An arginine, with its long, positively charged side chain, sits on a strand of our target, a THUMP domain-containing protein from Nitrososphaerota. Around it lie lysines, histidines and several hydrophobic side chains. Our binder is a nanobody of 122 residues.

Target: MTGSGQQGSAISVKARAICGPTESEEKIRQAIVRALGLTREPSFTAHKLTGVFGEPITVLETELAGMDAEAALRRLEESLPSGYLEAGTESAGRVKTIHVRLNKQFALLGVIQPVSEDAIKIEIRIRKEY

Starting nanobody: QVQLQESGGGLVQAGGSLRLSCAASGTTTSDDYYGWYRQAPGKEREFVATILSDGRMYYADSVKGRFTISRDNAKNTVYLQMNSLKPEDTAVYYCAVNHNDILINPSDADYWGQGTQVTVSS

Structure prediction before any mutation:
Amino acid sequence: MTGSGQQGSAISVKARAICGPTESEEKIRQAIVRALGLTREPSFTAHKLTGVFGEPITVLETELAGMDAEAALRRLEESLPSGYLEAGTESAGRVKTIHVRLNKQFALLGVIQPVSEDAIKIEIRIRKEY
Amino acid sequence: QVQLQESGGGLVQAGGSLRLSCAASGTTTSDDYYGWYRQAPGKEREFVATILSDGRMYYADSVKGRFTISRDNAKNTVYLQMNSLKPEDTAVYYCAVNHNDILINPSDADYWGQGTQVTVSS
């Protein structure tokens, strides 16, 4: 049984993290892979932005569906307190959206640790079981 | 119910300046992610600038050094200061908000303002 029990089935899991100019994109991708419990690297999109001083910033993004999304949801449910997941949840009709923010450095080490800033941001969309 | 109202657009000569405002209600500028986008006739809406909840600011390459995004949390308002305006900056400018993450693609916006027209004449 997962900690939240009542989550339903995942439609999608989207993860994003900002990779600053001094950070390794490869390490940030691996941090996301480990945070989501994936056994192989998914497809990533890299969004290029410019900071206040002209510095390049990359936002790395991946989106999972199907069995990969379900597995990522179960990993996060197993690793995070139900109170945290409930606090991060919003609902619209038969869809719930859970927002999770994880420490990038701890995720690279395989450790799931919530953080408020400079996070791996995970959006989980769930179809509710009626 | 989040509402965003842009103002400050108008007609300006090339090289001039304008300051756009986005007044927010039903949400706060200190807790959320805001961005400015623009849409020229016949083109898709494109990213201009974003300000994160922690205050970090990012820009499209085409506007860096000329435009500055900022906020005034006491007035619950986000601004776009536009300097050295060029005719190619002519567009309807939209304010957008996302409660959870940085604004990059138009699909990231949870809510949009109505838009304000900026026209830069040569």
């Amino acid at each position: 049984m997962t900690g939240s029990g009542q989550q339903g089935s995942a439609i999608s899991v989207k993860a994003r993290a900002i990779c600053g100019p001094t950070e390794s994109e490869e390490k940030i991708r691996q941090a996301i892979v480990r945070a989501l419990g994936l056994t192989r690297e998914p497809s990533f999109t890299a969004h290029k932005l410019t900071g206040v001083f002209g510095e390049p910033i990359t936002v790395l993004e991946t989106e999972l569906a199907g069995m990969d999304a379900e597995a990522a949801l179960r990993r996060l449910e197993e690793s995070l307190p139900s109170g945290y997941l409930e606090a991060g949840t919003e609902s619209a009709g038969r869809v719930k959206t859970i927002h999770v923010r994880l420490n990038k450095q701890f995720a690279l080490l395989g450790v799931i640790q919530p953080v408020s800033e400079d996070a791996i941001k995970i959006e989980i969309r769930i179809r509710k079981e009626y | 119910q989040v509402q965003l109202q842009e103002s400050g657009g108008g007609l300006v000569q090339a090289g001039g300046s304008l300051r756009l405002s986005c007044a927010a209600s039903g949400t706060t500028t200190s807790d959320d992610y805001y961005g400015w986008y623009r849409q020229a006739p016949g083109k898709e809406r494109e990213f201009v600038a974003t300000i994160l909840s922690d205050g970090r600011m990012y820009y499209a390459d085409s506007v860096k050094g000329r435009f500055t995004i900022s906020r005034d949390n006491a007035k619950n308002t986000v601004y776009l200061q536009m300097n050295s305006l060029k005719p190619e900056d002519t567009a309807v400018y939209y304010c957008a908000v996302n409660h959870n993450d940085i604004l990059i693609n138009p699909s990231d916006a949870d809510y949009w303002g109505q838009g304000t027209q900026v026209t830069v004449s040569s």

Every structure and outcome here is a computed estimate, and none has been measured. Residues are numbered sequentially along each chain, without an antibody numbering scheme.

At the start, the nanobody's CDR3 loop faces that arginine, target Arg16, while CDR2 lies along the target from Leu49 to Val52. Each mutant is made from the working design, the best so far, and compared with it.

## Positions 58, 59 and 101

What happens with Y58G and Y59K in CDR2, plus D101L in CDR3?

Prediction: Affinity is lower, and the model cannot place the nanobody reliably. In the working design, Tyr58 rests on target Leu49, Gly51 and Ile57, Tyr59 makes a backbone hydrogen bond with target Thr50, and Asp101 forms salt bridges with target Arg16 and Lys121. Losing the ring at 58 or the charge at 101 could each matter.

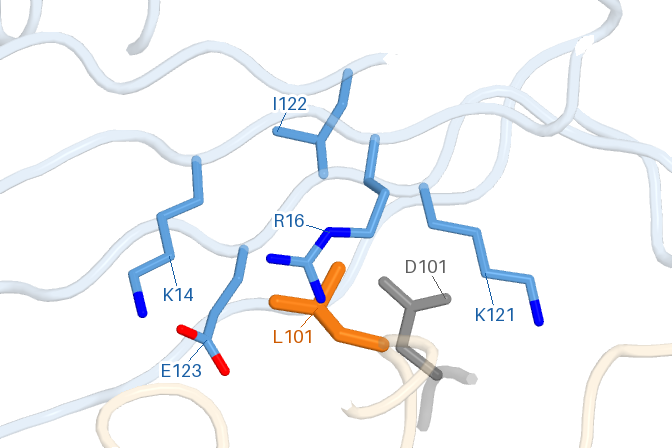
D101L near target Lys14, Arg16 and Lys121, with the old side chain gray, the new one orange and target residues blue. Each close-up shows one of several predicted models, with close polar atoms joined by dashes; the text counts only contacts that most of the models share.

## Positions 52, 59 and 100

How about L52V and Y59F in CDR2, with N100T in CDR3?

Prediction: This mutant scores below the working design and has no dependable pose. Binder Leu52 only grazes target Ile18, whereas Asn100 hydrogen-bonds to target His99. The shorter threonine may not reach that partner, though the swaps cannot be judged separately.

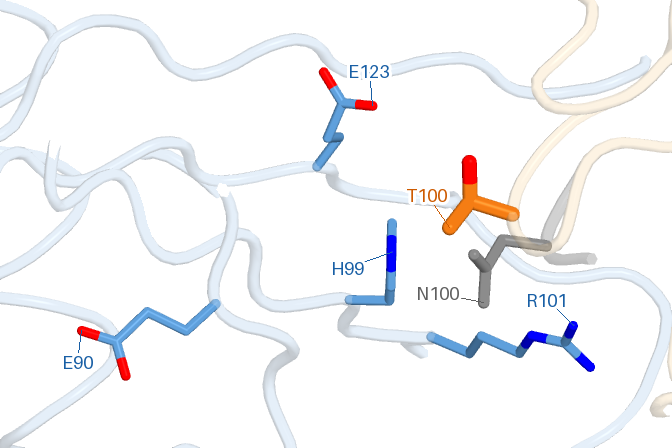
N100T beside target Glu90, His99 and Arg101.

## Position 33

What does Y33L do in CDR1?

Prediction: It is very harmful, leaving the binding pose uncertain. Binder Tyr33 hydrogen-bonds to target Lys121, and leucine has no hydroxyl to offer. That bond probably matters, although the ring may also support the neighbouring loops.

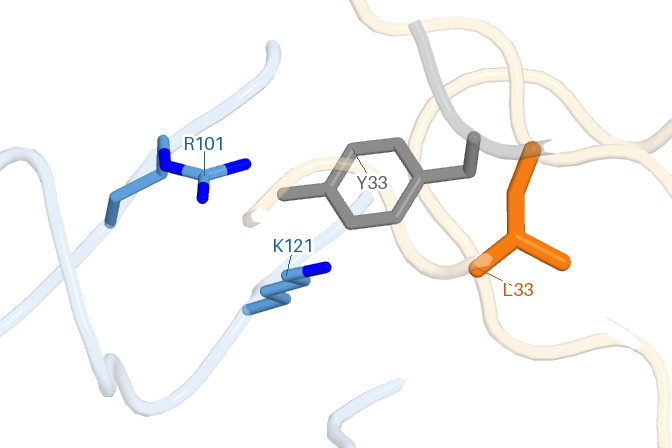
Y33L with target Arg101 and Lys121.

## Positions 59 and 104

Where does Y59R in CDR2, paired with I104N in CDR3, take us?

Prediction: The pair comes out far behind, with no convincing arrangement on the target. Binder Ile104 sits against target His47 and Val59, a surface that polar asparagine probably suits poorly. Arginine at 59 could in principle keep the backbone bond to target Thr50, but may contribute to the loss.

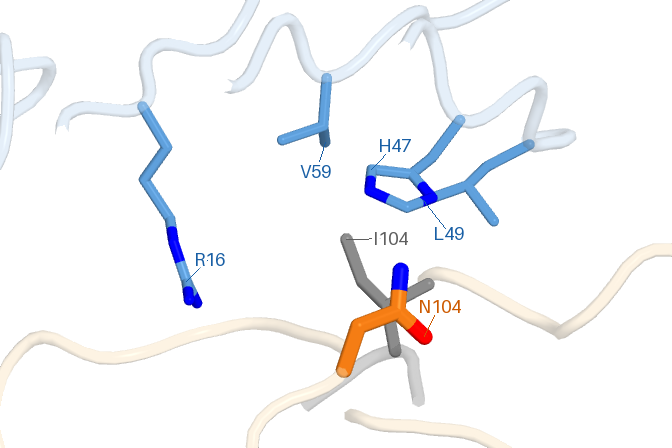
I104N among target Arg16, His47, Leu49 and Val59.

## Position 57

What should we expect from M57Q in CDR2?

Prediction: The mutant comes out ahead. Glutamine lies against target Val52 just as methionine does, offering similar length with a polar tip, so the contacts do not explain the gain. M57Q joins the working design.

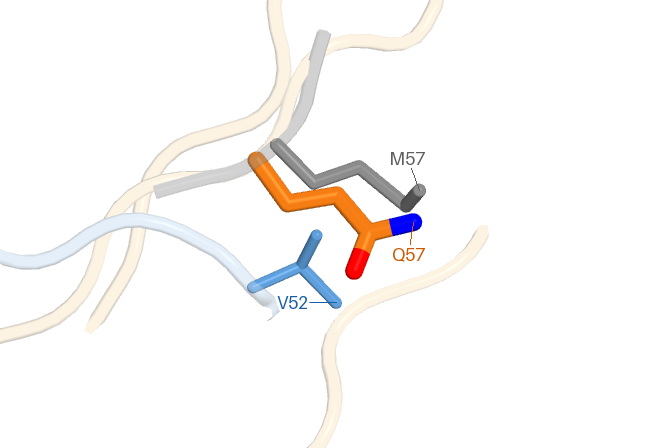
M57Q next to target Val52.

## Positions 100 and 105

How does CDR3 respond to N100H and N105S?

Prediction: Affinity is higher. Binder His100 keeps the asparagine's contacts with target His99 and Arg101, adds packing and a hydrogen bond with target Glu90, and makes a backbone bond to target Lys121. Its ring, able to donate and accept hydrogen bonds, seems well suited to this polar corner.

Binder Asn105 only brushes target Arg16, His47 and Glu61, and serine makes no lasting contact. Histidine is the likelier contributor, but neither swap is tested alone. Both are carried forward.

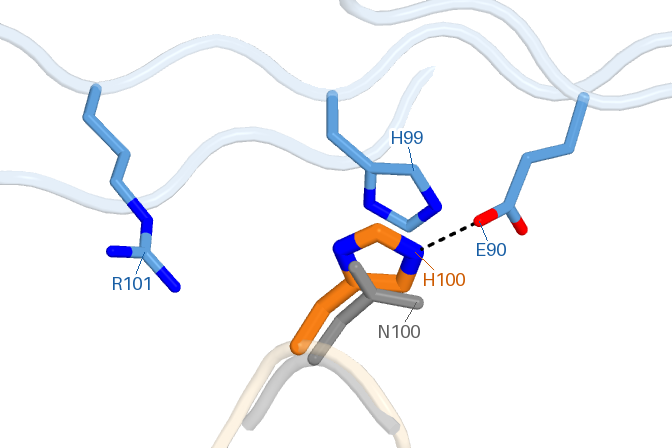
N100H with target Glu90, His99 and Arg101.

## Positions 58 and 104

What follows from Y58W in CDR2 and I104P in CDR3?

Prediction: The mutant scores far below the working design, and its placement is unresolved. Binder Tyr58 now covers target Leu49, Thr50, Gly51 and Ile57, while Ile104 meets target His47, Leu49 and Val59. Tryptophan may be too broad for the first patch, and proline may bend the loop away from the second.

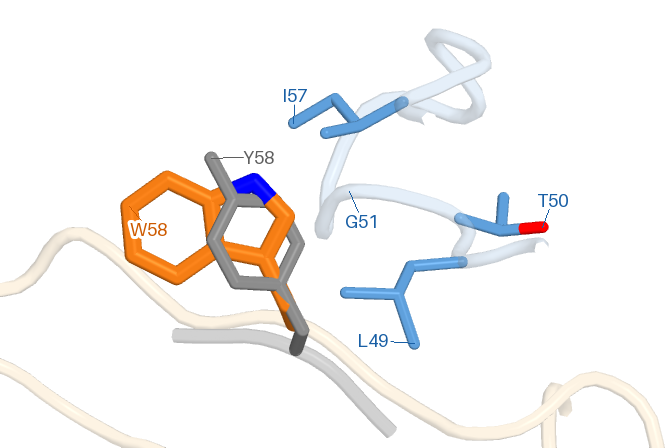
Y58W beside target Leu49, Thr50, Gly51 and Ile57.

## Positions 101 and 105

And if CDR3 takes D101G and S105Y?

Prediction: Together they are very harmful, and no trustworthy complex emerges. Glycine removes Asp101's salt bridges to target Arg16 and Lys121 and may loosen the loop. Tyrosine adds bulk where Ser105 has no regular partner. Lost charge is a plausible cause, though crowding is possible too.

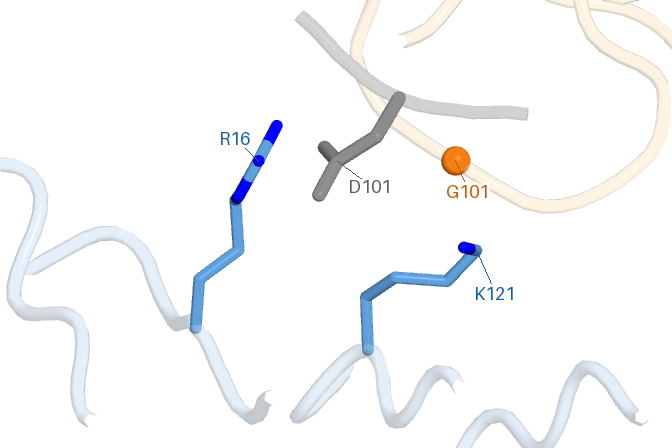
D101G near target Arg16 and Lys121.

## Positions 100 and 102

What do H100Y and I102W bring to CDR3?

Prediction: Affinity is lower. Binder Trp102 keeps isoleucine's backbone bond to target Arg16 and adds packing against target Ile18, Leu49, Ile57 and Val59. Binder Tyr100 still touches target His99 and keeps the backbone bond to Arg101, but loses histidine's hydrogen bonds to target Glu90, His99 and Lys121. The extra hydrophobic contact apparently fails to repay that loss, unless the tryptophan itself strains the loop.

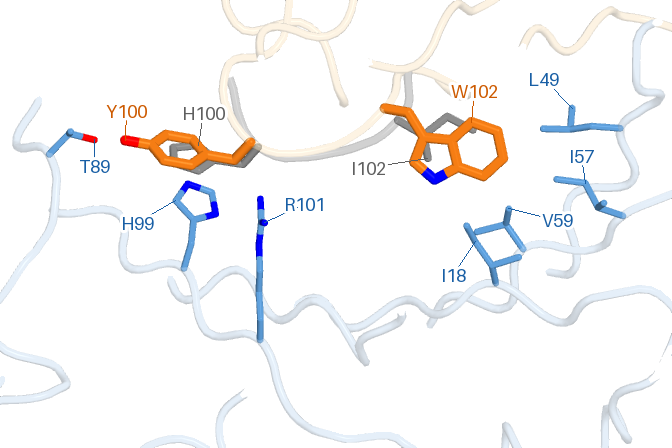
H100Y and I102W with target Ile18, Leu49, Ile57, Val59, His99 and Arg101.

## Positions 101 and 104

How do D101G and I104K fare together in CDR3?

Prediction: They fall far behind, without a settled pose. Binder Asp101's salt bridges are removed again, and lysine puts a charge where Ile104 meets target His47, Leu49 and Val59. The loop also becomes more positive opposite target Arg16 and Lys121, which is probably unwelcome.

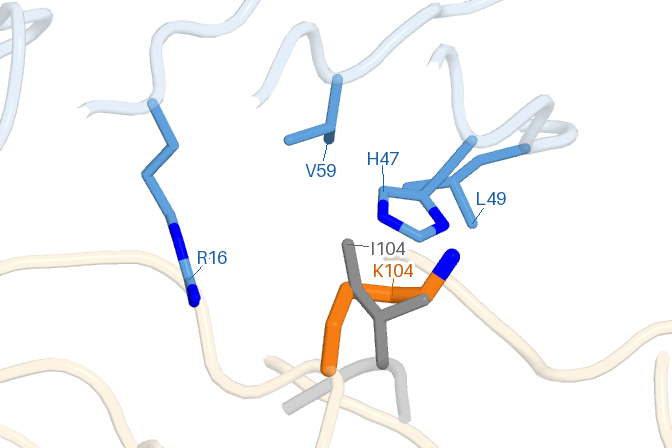
I104K among target Arg16, His47, Leu49 and Val59.

## Positions 59 and 102

What comes of Y59F in CDR2 with I102P in CDR3?

Prediction: Affinity is much lower, and the model finds no clear way to dock the mutant. Both original residues make backbone hydrogen bonds, Tyr59 to target Thr50 and Ile102 to target Arg16. Phenylalanine leaves the backbone chemistry intact, while proline removes the amide hydrogen and restricts the loop. That makes proline the stronger suspect, without isolating it.

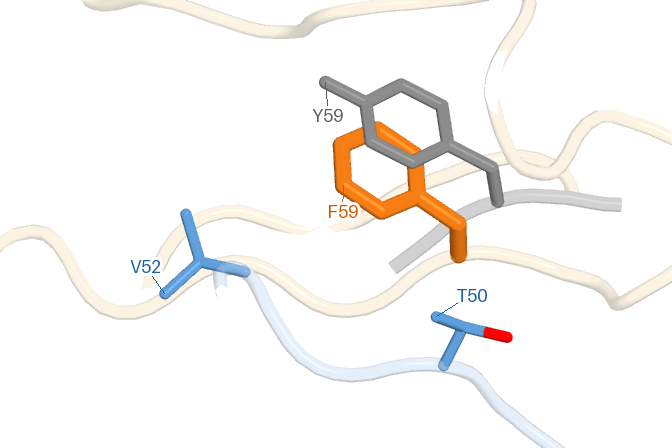
Y59F near target Thr50 and Val52.

## Position 104

What does I104T do on its own in CDR3?

Prediction: It scores far below the working design. Threonine still touches target His47 and Val59 and gains a hydrogen bond to target Arg16, but loses isoleucine's contact with target Leu49. Elsewhere, binder Ile102 picks up target Val59, and binder Asp108 comes close to the like-charged target Glu61. A new hydrogen bond seems a poor exchange for a well-fitted hydrophobic side chain here.

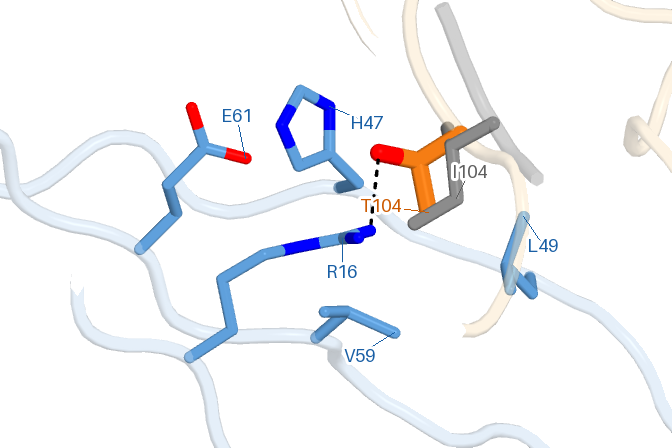
I104T with target Arg16, His47, Leu49, Val59 and Glu61.

## Positions 28, 53 and 57

What about T28I in CDR1, with S53P and Q57G in CDR2?

Prediction: The combination is helpful. Binder positions 28 and 53 have no persistent target contact before or after. Gly57 gives up glutamine's packing on target Val52 and only skims target Thr50 to Val52, while binder Tyr59 now settles against target Gly51 and Val52.

Glycine may make room for the tyrosine, or proline may steady the loop, but we cannot assign the credit. All three swaps enter the working design.

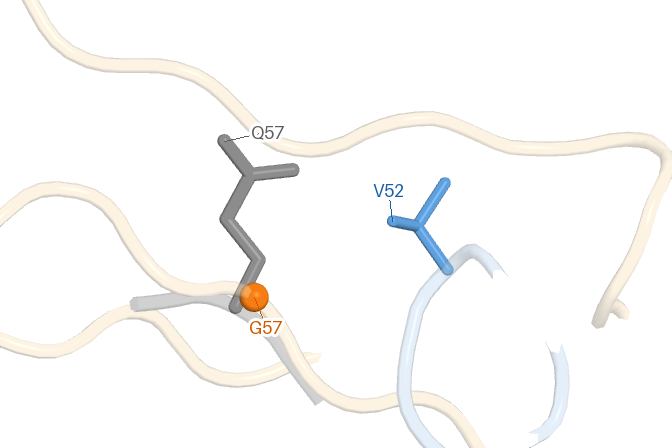
Q57G beside target Val52.

## Position 108

How does D108F play out in CDR3?

Prediction: The mutant comes out far behind. Binder Asp108 forms salt bridges with target Lys14 and Arg16, whereas phenylalanine merely lies against them and target Glu61.

New contacts appear, from binder Asp101 to target Arg16, Ser105 to target Glu61, and Ser107 to target Lys14. Meanwhile binder Tyr58 loses target Thr50, and Tyr59 loses target Val52. The rearrangement apparently cannot replace the charge pairing.

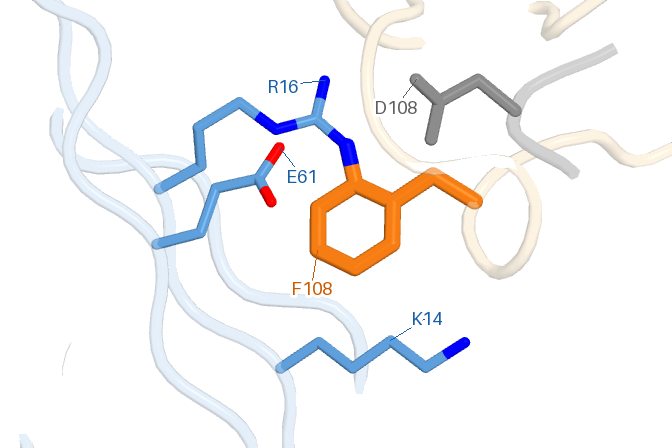
D108F with target Lys14, Arg16 and Glu61.

## Position 101

What is the effect of D101Y alone in CDR3?

Prediction: Affinity is much lower. In the current working design, Asp101 packs against target Lys121 and forms a salt bridge with it. Tyrosine touches target Arg16 and Lys121 but has no charge to pair, and binder His100 loses its backbone bond to that lysine. A small acid seems to suit this spot, consistent with the earlier mutants carrying leucine or glycine.

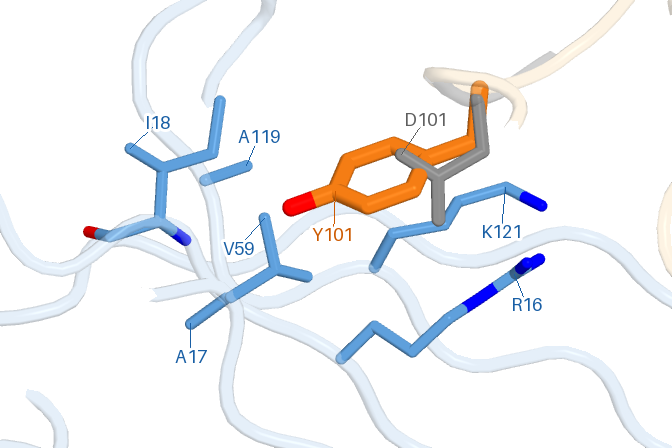
D101Y near target Arg16, Ile18, Val59 and Lys121.

## Positions 102 and 104

What happens when CDR3 receives I102Y and I104Y?

Prediction: The pair is very harmful, and the pose becomes unreliable. Binder Ile102 bonds through the backbone to target Arg16 and now shares target Val59 with Ile104, which also meets target His47 and Leu49. Two rings may crowd this patch. Tryptophan could be placed at 102 earlier, so bulk at that position alone is an incomplete explanation.

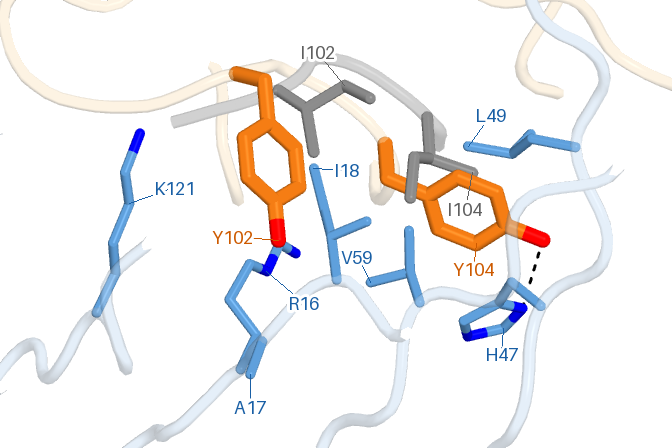
I102Y and I104Y among target Arg16, Ile18, His47, Leu49 and Val59.

## Positions 58, 102 and 104

How does Y58E in CDR2 combine with I102L and I104S in CDR3?

Prediction: The mutant scores far below the working design. It adopts a different pose, in which none of the new residues keeps a stable target contact. Binder Tyr58 and both isoleucines had covered the surface around target Leu49, Ile57 and Val59. Glutamate and serine probably match that hydrophobic patch poorly, and leucine's share is unknown.

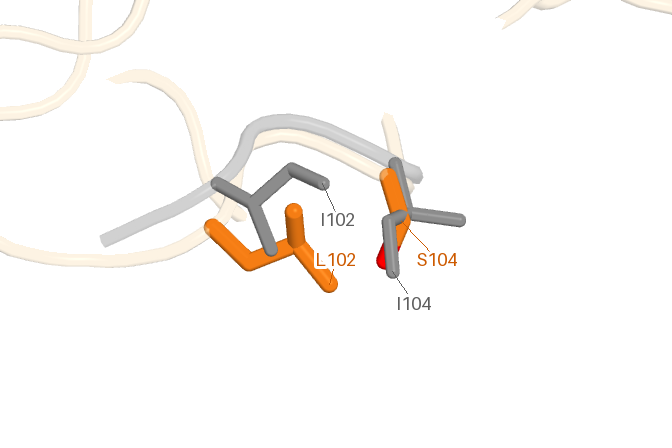
I104S and I102L, with the old binder laid over the mutant's pose and no target residues drawn.

## What the target asks of a binder

The best design carries T28I, S53P, M57G (by way of glutamine), N100H and N105S. It comes out far ahead of the start in the prediction, with a confidently modelled interface.

Final nanobody: QVQLQESGGGLVQAGGSLRLSCAASGTITSDDYYGWYRQAPGKEREFVATILPDGRGYYADSVKGRFTISRDNAKNTVYLQMNSLKPEDTAVYYCAVNHHDILISPSDADYWGQGTQVTVSS

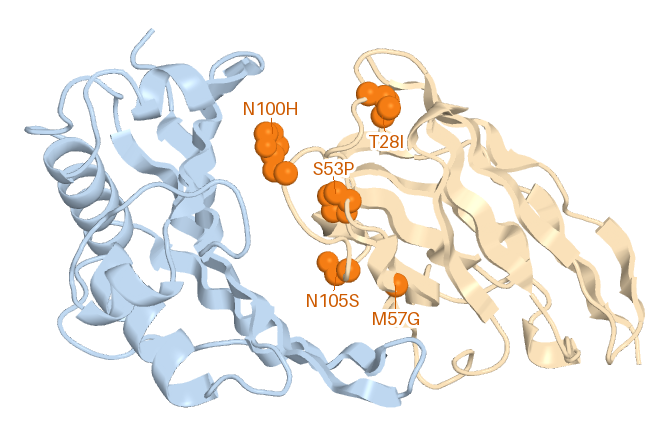
The whole final complex, with the target pale blue, the binder pale orange and side chains that differ from the start shown as orange spheres.

The predictions favor acids opposite the target's positive charges: binder Asp101 for Lys121, and Asp108 for Lys14 and Arg16. They also favor hydrogen-bonding rings, with binder Tyr33 reaching target Lys121, and His100 reaching target Glu90 and His99.

On the hydrophobic patch, they favor binder Ile104 against target His47, Leu49 and Val59, with Ile102 alongside and Tyr58 over target Leu49 and Ile57. Backbone bonds tie Ile102 to target Arg16 and Tyr59 to target Thr50, while framework Phe47 and Lys64 rest on target Leu49 and Thr50. Binder position 57 can do without a side chain. The case for positions 58, 59, 100 and 102 rests only on combined swaps.

The clearest things to avoid, as modelled, are trading either acid for an aromatic ring, replacing Tyr33 with leucine, and putting a small polar residue at 104. Added contacts do not appear to make up for a lost charge pair or a poorer hydrophobic fit.